Client: A tryptophan stands out at this site on my target, a CoA-binding protein from a Chloroflexota bacterium.

Target sequence: MRGIIDEAINHKIWAIVGASENTEKFGNRIYRNLKQAGYTVYGVNPNAESVDGDPIYPTLKDLPEKPDVVDVVVPSWVGRRVATEAAELGIPIFWLQPGAESEELIAYATELGLQVIHHHCAMVEKKVWPGGVHVSAHEA

Starting minibinder: DEDDYRFYRRYMRLRREFKRLANNPEFRRLLAADDDSEYGNRGDDISIPDYSFRTLARIIARVLGR

This is the structural model for those sequences.
């Protein structure tokens, strides 16, 4: 799994499934954290319209460009539909944030041919791109 | 940054408590009564990403007598 994590953090274009305006939710924090670090992030949430001043898209299919990583911050039964869509679109990396995983979802996404990350947090593993915020707890 | 790392550590602590309390009837009752769920519950299934940090912390603290 470390090799997949290293690959994922070196891809600049991410989708955050579960992003919303609610600053008390993990999806909002992850979105803002990666955006500040210089990633190109898109929020995906059929029940939300914007996050951190940016538009949110209802589905992965609606994104203006194909992400290299889908970061999942939704319940596992929602994540199953996301895995199907990611595989159909040829998105290679499926990152289940802590709490979004289940044994069934990990197995399903793996069977679809996705490279699955689980039990790791993108905020911890991320890099900082040129022009991003330099100070990060996981960089110390 | 420091705030993000502190948030992550608090989230992981809350996740651990959530898993421990997942079958506790009072915990489930209090979660069901809260309107914070964005994706809705599926039968007996509950999921930590569906709730805000504040809601989880408050309910966990109440159930644990803190």
């Amino acid at each position: 799994m470390r090799g997949i994590i290293d690959e994922a953090i070196n891809h600049k274009i991410w989708a955050i499934v579960g992003a919303s305006e609610n600053t008390e939710k993990f999806g909002n924090r992850i979105y803002r954290n990666l955006k500040q670090a210089g990633y190109t992030v898109y929020g995906v949430n059929p029940n939300a319209e914007s996050v951190d001043g940016d538009p949110i898209y209802p589905t992965l299919k609606d994104l203006p460009e194909k992400p290299d990583v889908v970061d999942v911050v939704v319940p596992s039964w929602v994540g199953r539909r996301v895995a199907t869509e990611a595989a159909e679109l040829g998105i290679p990396i499926f990152w289940l944030q802590p709490g979004a995983e289940s044994e069934e979802l990990i197995a399903y996404a793996t069977e679809l041919g996705l490279q699955v990350i689980h039990h790791h947090c993108a905020m911890v593993e991320k890099k900082v791109w040129p022009g991003g915020v330099h100070v990060s707890a996981h960089e110390a | 940054d420091e705030d993000d790392y502190r948030f992550y550590r608090r989230y992981m602590r809350l996740r651990r408590e959530f898993k421990r309390l997942a079958n506790n009837p009072e915990f489930r009752r209090l979660l069901a009564a809260d309107d914070d769920s964005e994706y809705g519950n599926r039968g007996d299934d509950i999921s930590i990403p569906d709730y805000s940090f504040r809601t989880l912390a408050r309910i966990i603290a109440r159930v644990l007598g803190r």

Consultant: That is the target's W77, beside a nonpolar patch formed by V73, V74 and P75. Every structure and binding effect here is predicted from modelled interfaces, and none is measured. Each step changes the binder and is compared with the parent sequence, the best so far.

Client: Loop residue P49 rests against target V73, V74, G99 and A100. What's the verdict on P49→V?

Consultant: Favourable: predicted binding improves greatly. Valine keeps V73, V74 and G99 and trades A100 for P75, though binder R54 loses its salt bridge to target E24. A branched side chain probably fills this patch better than proline's ring. This becomes the parent sequence.

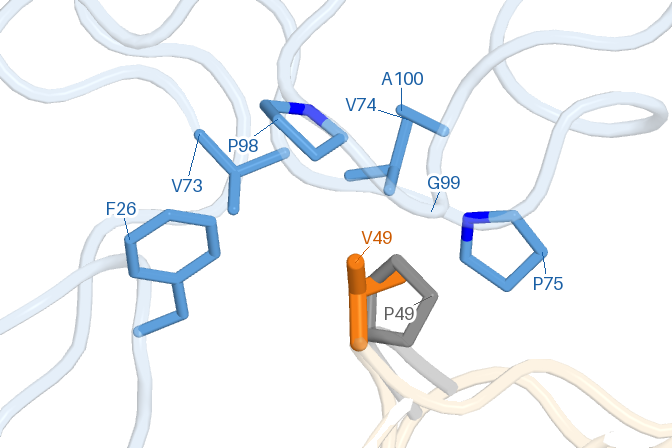
P49→V near target V73, V74, P75 and G99, with the old side chain gray, the new one orange and target residues blue. Throughout, dashed lines are the polar contacts of just the one model drawn; some don't hold up in repeat predictions, and the text doesn't count them.

Client: Loop residue Y39 hydrogen-bonds to target N45 and lies on V74, P75 and V78, while N41 grazes W77. In helix 3, F53 contacts target E24, K25 and F26. Do Y39→L, N41→G and F53→I favour binding or disfavour it?

Consultant: They strongly disfavour it in the prediction, which finds no reliable binding position. Losing two aromatic rings may matter, but the effects can't be separated.

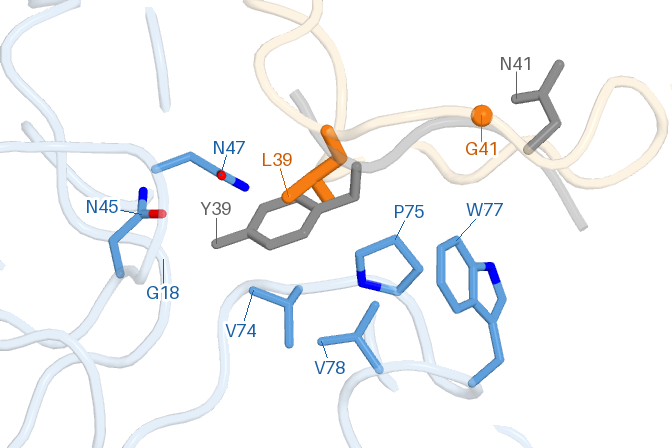
Y39→L and N41→G, with target N45, V74, P75, W77 and V78.

Client: Loop residue D45 leans on target W77. Explain how D45→L changes binding.

Consultant: It sharply erodes predicted binding, and the complex becomes uncertain. Leucine might seem a natural partner for tryptophan, so the contact doesn't explain this. Perhaps aspartate helps shape the binder's loop.

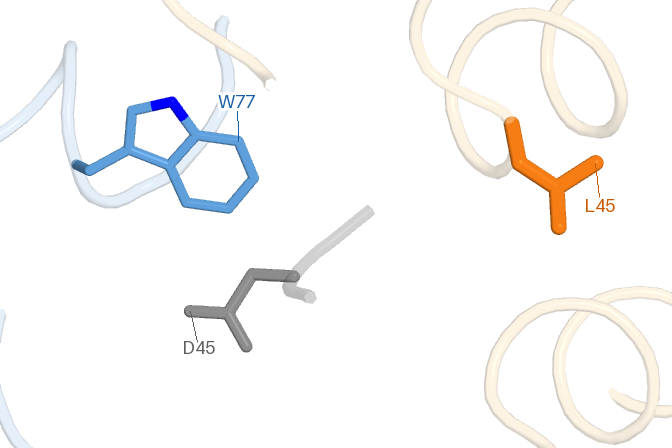
D45→L overlaid on the parent sequence's pose, beside target W77.

Client: In the loop, R42 lies against target W77, I46 brushes it, and S52 contacts target E24. Good or bad for binding: R42→Y, I46→Q and S52→Q?

Consultant: Very bad, as modelled, with no dependable pose. Arginine can lay its charged end across a tryptophan ring, so that loss is one possible cause.

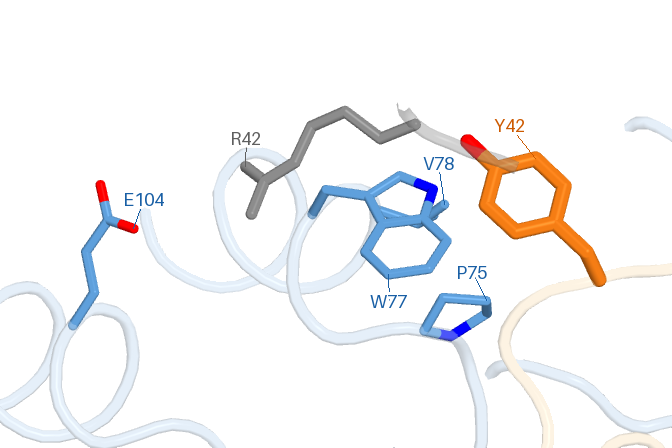
R42→Y overlaid on the parent sequence's pose, with target P75, W77 and V78.

Client: V49 sits on the target's nonpolar patch, while A22 in helix 1 and loop residues G43 and G65 make no lasting contact. Do A22→R, G43→E, V49→P and G65→S improve complementarity?

Consultant: No, predicted binding worsens greatly. Proline again touches target A100 instead of P75, and the other new residues stay off the target. That agrees with valine's earlier advantage, although replacing glycines could also strain the binder.

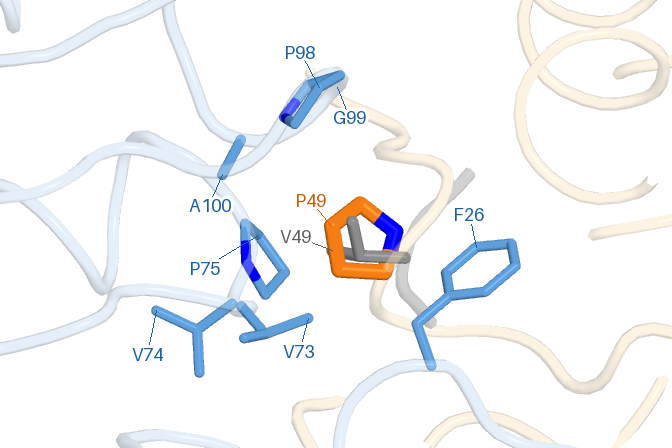
V49→P, with target V73, V74, P75, G99 and A100.

Client: In helix 1, F7 touches target F26, R29 and M123, and R15 lies on P98 and G99, salt-bridging E101. S47 contacts target P75 and W77, and F53 contacts E24 through F26. What's the verdict on F7→I, R15→G, S47→K and F53→L?

Consultant: Unfavourable, with far weaker predicted binding and no convincing placement. Two rings and a salt bridge go at once, and glycine may loosen the helix.

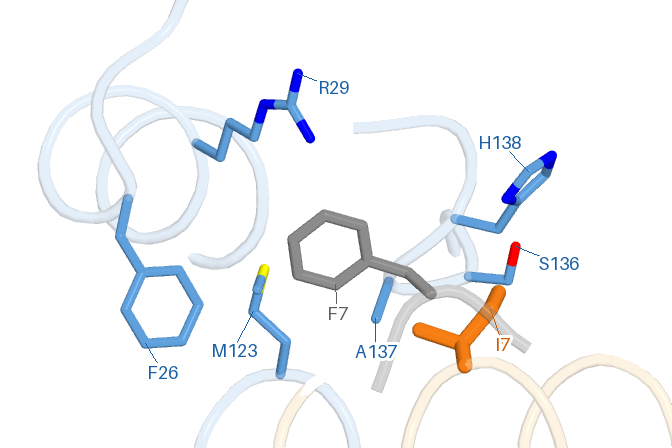
F7→I, with target F26, R29 and M123.

Client: D4 in helix 1 hydrogen-bonds to target N33 and H134 and salt-bridges K126. Loop residue I48 skims target G99, and R42 and F53 sit as before. Do D4→Y, R42→S, I48→H and F53→G favour binding?

Consultant: They heavily disfavour it, the prediction says, and no trustworthy pose emerges. Removing an acid from polar, positive surroundings could contribute, as could shrinking residues 42 and 53.

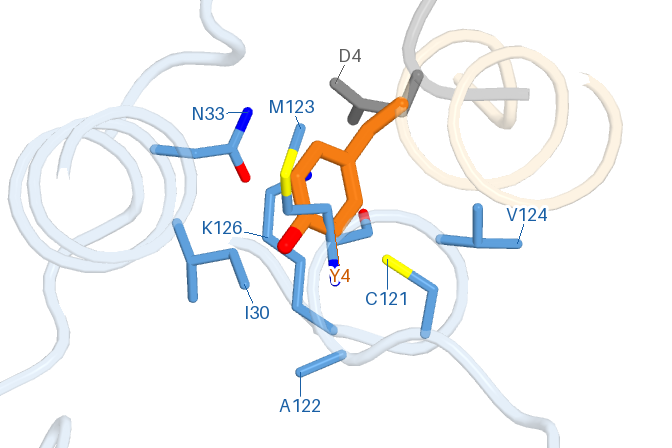
D4→Y overlaid on the parent sequence's pose, with target N33, V124 and K126.

Client: V49 touches target V73, V74, P75 and G99. How does V49→I change binding?

Consultant: It leaves predicted binding about as is. Isoleucine keeps those contacts and adds target F26 and A100, while binder R15 slips off G99. The patch apparently accepts an extra carbon without rewarding it, so valine stays.

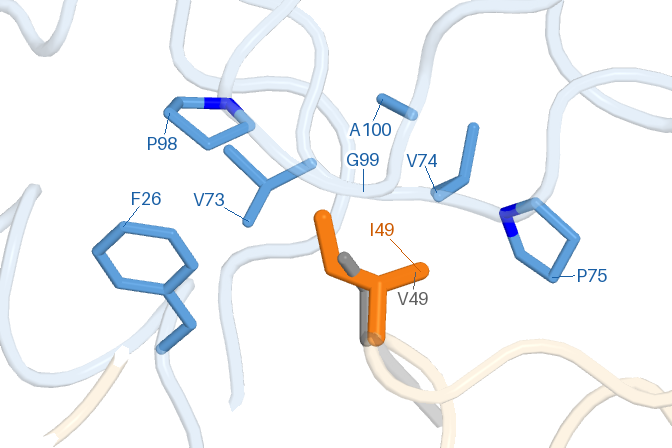
V49→I, with target F26, V73, V74, P75 and A100.

Client: D3 in helix 1 touches target A137, Y39 bonds to N45 while covering V74, P75 and V78, and V49 fills the patch. Good or bad: D3→L, Y39→I and V49→T?

Consultant: Bad: expected binding falls. L3 touches target S136 instead, I39 loses N45 and V74, and T49 loses P75 and G99 while gaining A100. Threonine has valine's shape, but its hydroxyl may suit this greasy surface poorly. The smaller residue 39 could equally be responsible.

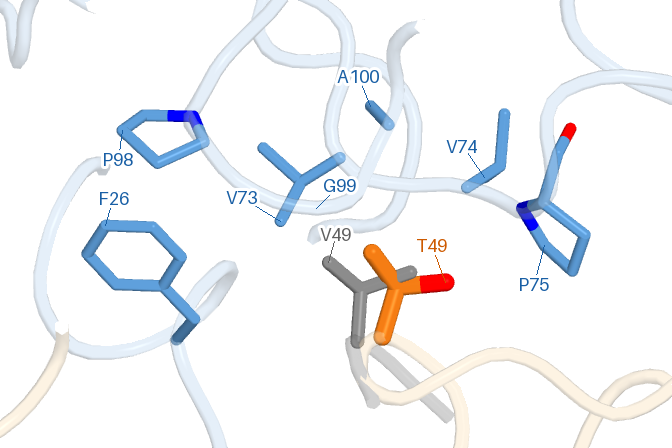
V49→T, with target V73, V74, P75, G99 and A100.

Client: D4 bonds to target N33, H134 and K126, and F7 rests on F26, R29 and M123. In the loop, S37 has no stable contact, while E38 salt-bridges target K25 and hydrogen-bonds to N45. Do D4→E, F7→L, S37→K and E38→P improve complementarity?

Consultant: No, modelled binding is much worse, and the binder shifts. E4 and L7 lose steady contact, K37 meets target G99, and P38 only grazes P98 and G99. Binder Y11 and Y39 also lose hydrogen bonds. Anchors in both helix and loop seem to give way.

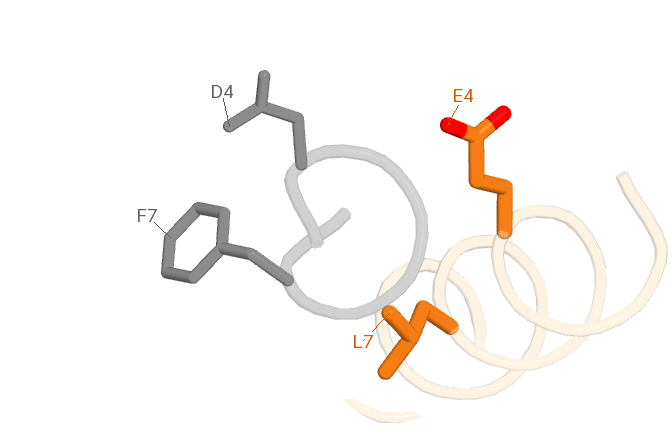
D4→E and F7→L, with the old binder overlaid on the new pose and no target residue near enough to draw.

Client: F7 contacts target F26, R29 and M123, and its helix neighbour Y8 contacts C121 and V124. S37 is free and V49 is on the patch. What's the verdict on F7→W, Y8→F, S37→D and V49→Y?

Consultant: Unfavourable, with much weaker computed binding. W7 and F8 keep their partners, and D37 finds none. Y49 reaches target F26 and bonds to P98's backbone but leaves P75, while binder D36 and Y39 lose hydrogen bonds to target K25 and N45. The large ring may displace the loop.

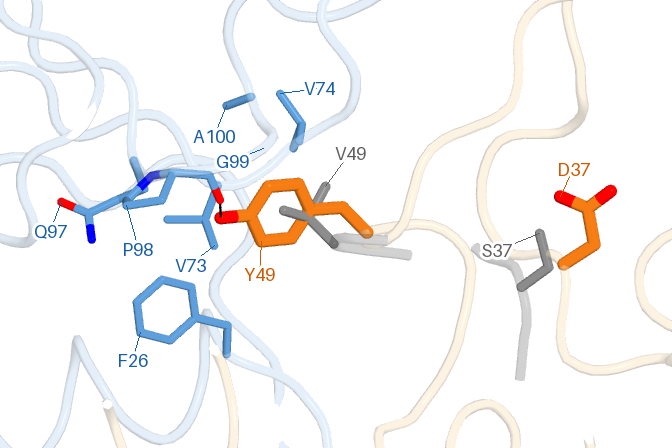
V49→Y and S37→D, with target F26, V73, V74 and P98.

Client: R15 lies on target P98 and G99 and salt-bridges E101. F53 contacts E24 through F26, with a backbone bond to E24, which R54 only brushes. Do R15→Y, F53→V and R54→K favour binding or disfavour it?

Consultant: They favour it in the prediction, giving a new parent sequence. Y15 keeps target P98 and G99 and hydrogen-bonds to E101, plausibly offering a flat face and a polar tip together. V53 keeps the backbone bond but leaves K25 and F26, and K54 remains marginal. Binder R10 gains a salt bridge to target E24. Credit belongs to the set.

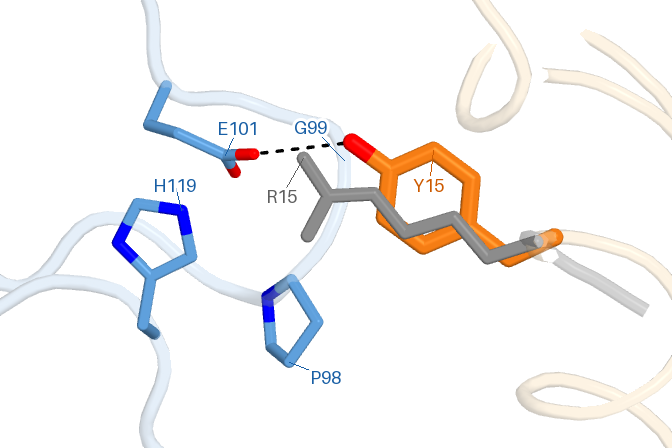
R15→Y, with target P98, G99 and E101.

Client: D3's backbone now bonds to target R29, and Y5 in helix 1 touches A137. F7 contacts target E24, F26 and R29, and S52 contacts E24. How do D3→Y, Y5→W, F7→V and S52→K change binding?

Consultant: They severely erode predicted binding, leaving the pose unresolved. Valine may be too short to replace F7's ring, though the added bulk nearby is also suspect.

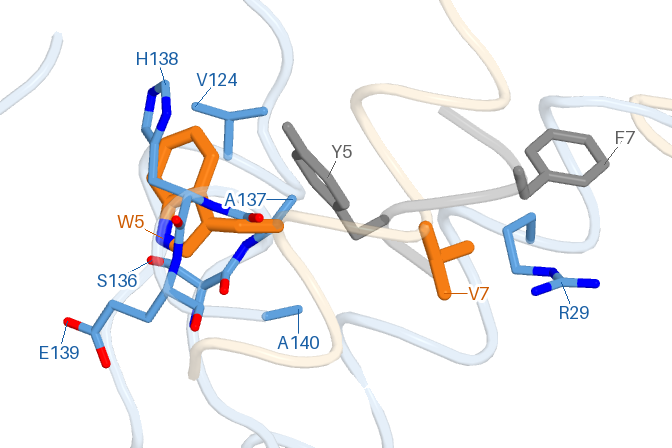
F7→V and Y5→W overlaid on the parent sequence's pose, with target R29, A137 and H138.

Client: Y5 touches target A137, and loop residue S47 touches P75. E38 salt-bridges target K25, and both E38 and Y39 bond to N45. Good or bad: Y5→D, E38→K, Y39→F and S47→Y?

Consultant: Good: predicted binding improves, and all four enter the parent sequence. D5 adds a hydrogen bond to target H138's backbone. F39 gives up N45 but adds P46 to V74, P75 and V78, and Y47 spans P75 and W77. K38 makes little contact, while binder D50 now salt-bridges target K25. Broader ring packing may outweigh the lost bonds, even with binder R42 now near the target's like-charged R81.

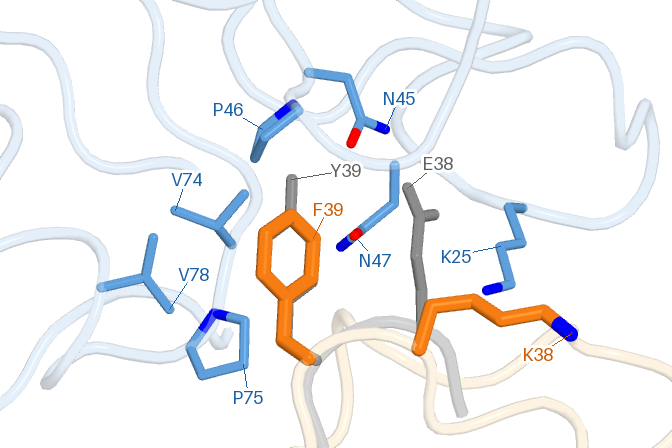
Y39→F and E38→K, with target K25, N45, P46, V74 and P75.

Client: D4 now salt-bridges target R29 and bonds to N33. F7 contacts E24 through F26 plus R29, and F39 covers P46, V74, P75 and V78. Do D4→Q, F7→M and F39→Y improve complementarity?

Consultant: No, predicted binding drops steeply. Q4 bonds to target N33 and Q36 but lacks the salt bridge, M7 keeps only R29, and Y39 leaves P46. Binder D5 also loses target A137 and H138. Tyrosine served at 39 earlier, so a loosened helix 1 seems the likelier cause.

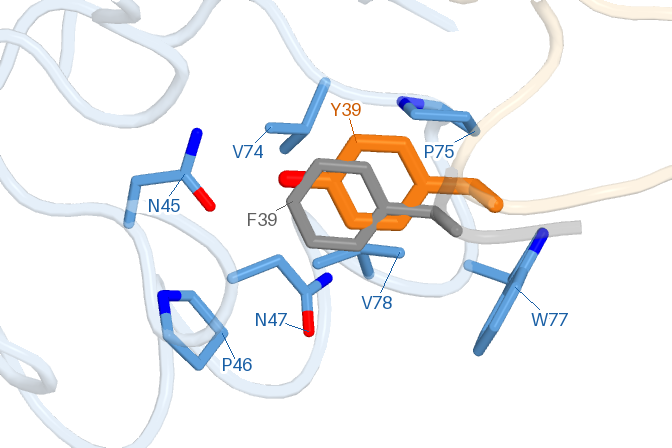
F39→Y, with target P46, V74, P75 and V78.

Client: K38 grazes target K25 and N47. Loop residue D50 touches P75 and holds K25 by a salt bridge and a backbone bond, while V53 bonds to E24's backbone. What's the verdict on K38→N, D50→E and V53→H?

Consultant: Unfavourable, with far weaker modelled binding. N38 bonds to target N45 and N47, and H53 keeps its backbone bond and reaches F26. However, E50 loses the salt bridge, and binder D5 lets go of target A137 and H138. Glutamate's extra length may misplace the charge, though it isn't tested alone.

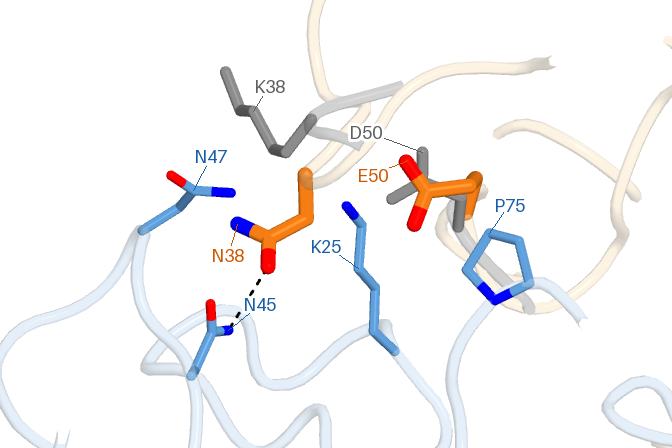
D50→E and K38→N, with target K25, N45, N47 and P75.

Client: Which design is best overall?

Consultant: The parent sequence carrying Y5→D, R15→Y, E38→K, Y39→F, S47→Y, P49→V, F53→V and R54→K. Its interface is confidently modelled, and it is predicted to bind far better than the start.

Final sequence: DEDDDRFYRRYMRLYREFKRLANNPEFRRLLAADDDSKFGNRGDDIYIVDYSVKTLARIIARVLGR

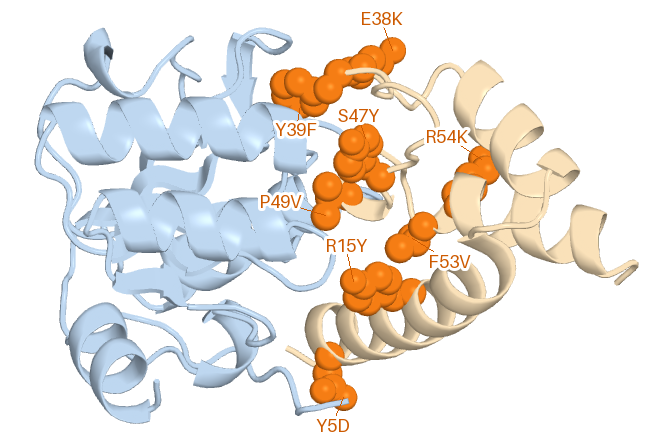
The final complex, with the target pale blue, the binder pale orange and side chains differing from the start as orange spheres.

Client: So what does this target want?

Consultant: Most clearly, the predictions favour valine or isoleucine at binder position 49, on target V73, V74 and P75, and keeping aspartate at 45 over leucine.

Evidence elsewhere comes from grouped substitutions or retained contacts. It favours aromatic rings at 39 and 47 around target P75 and W77, phenylalanine at 7 against F26 and R29, and tyrosines at 8, 11 and 15 along V124, F26 and P98. Aspartates suit 4, 5 and 50, facing target R29, H138 and K25. Position 53 bonds to target E24 through its backbone, and valine suffices there.

The predictions argue against proline at 49 and, less firmly, against polar or bulky residues there, replacing F7, or disturbing D4, R42 and D50.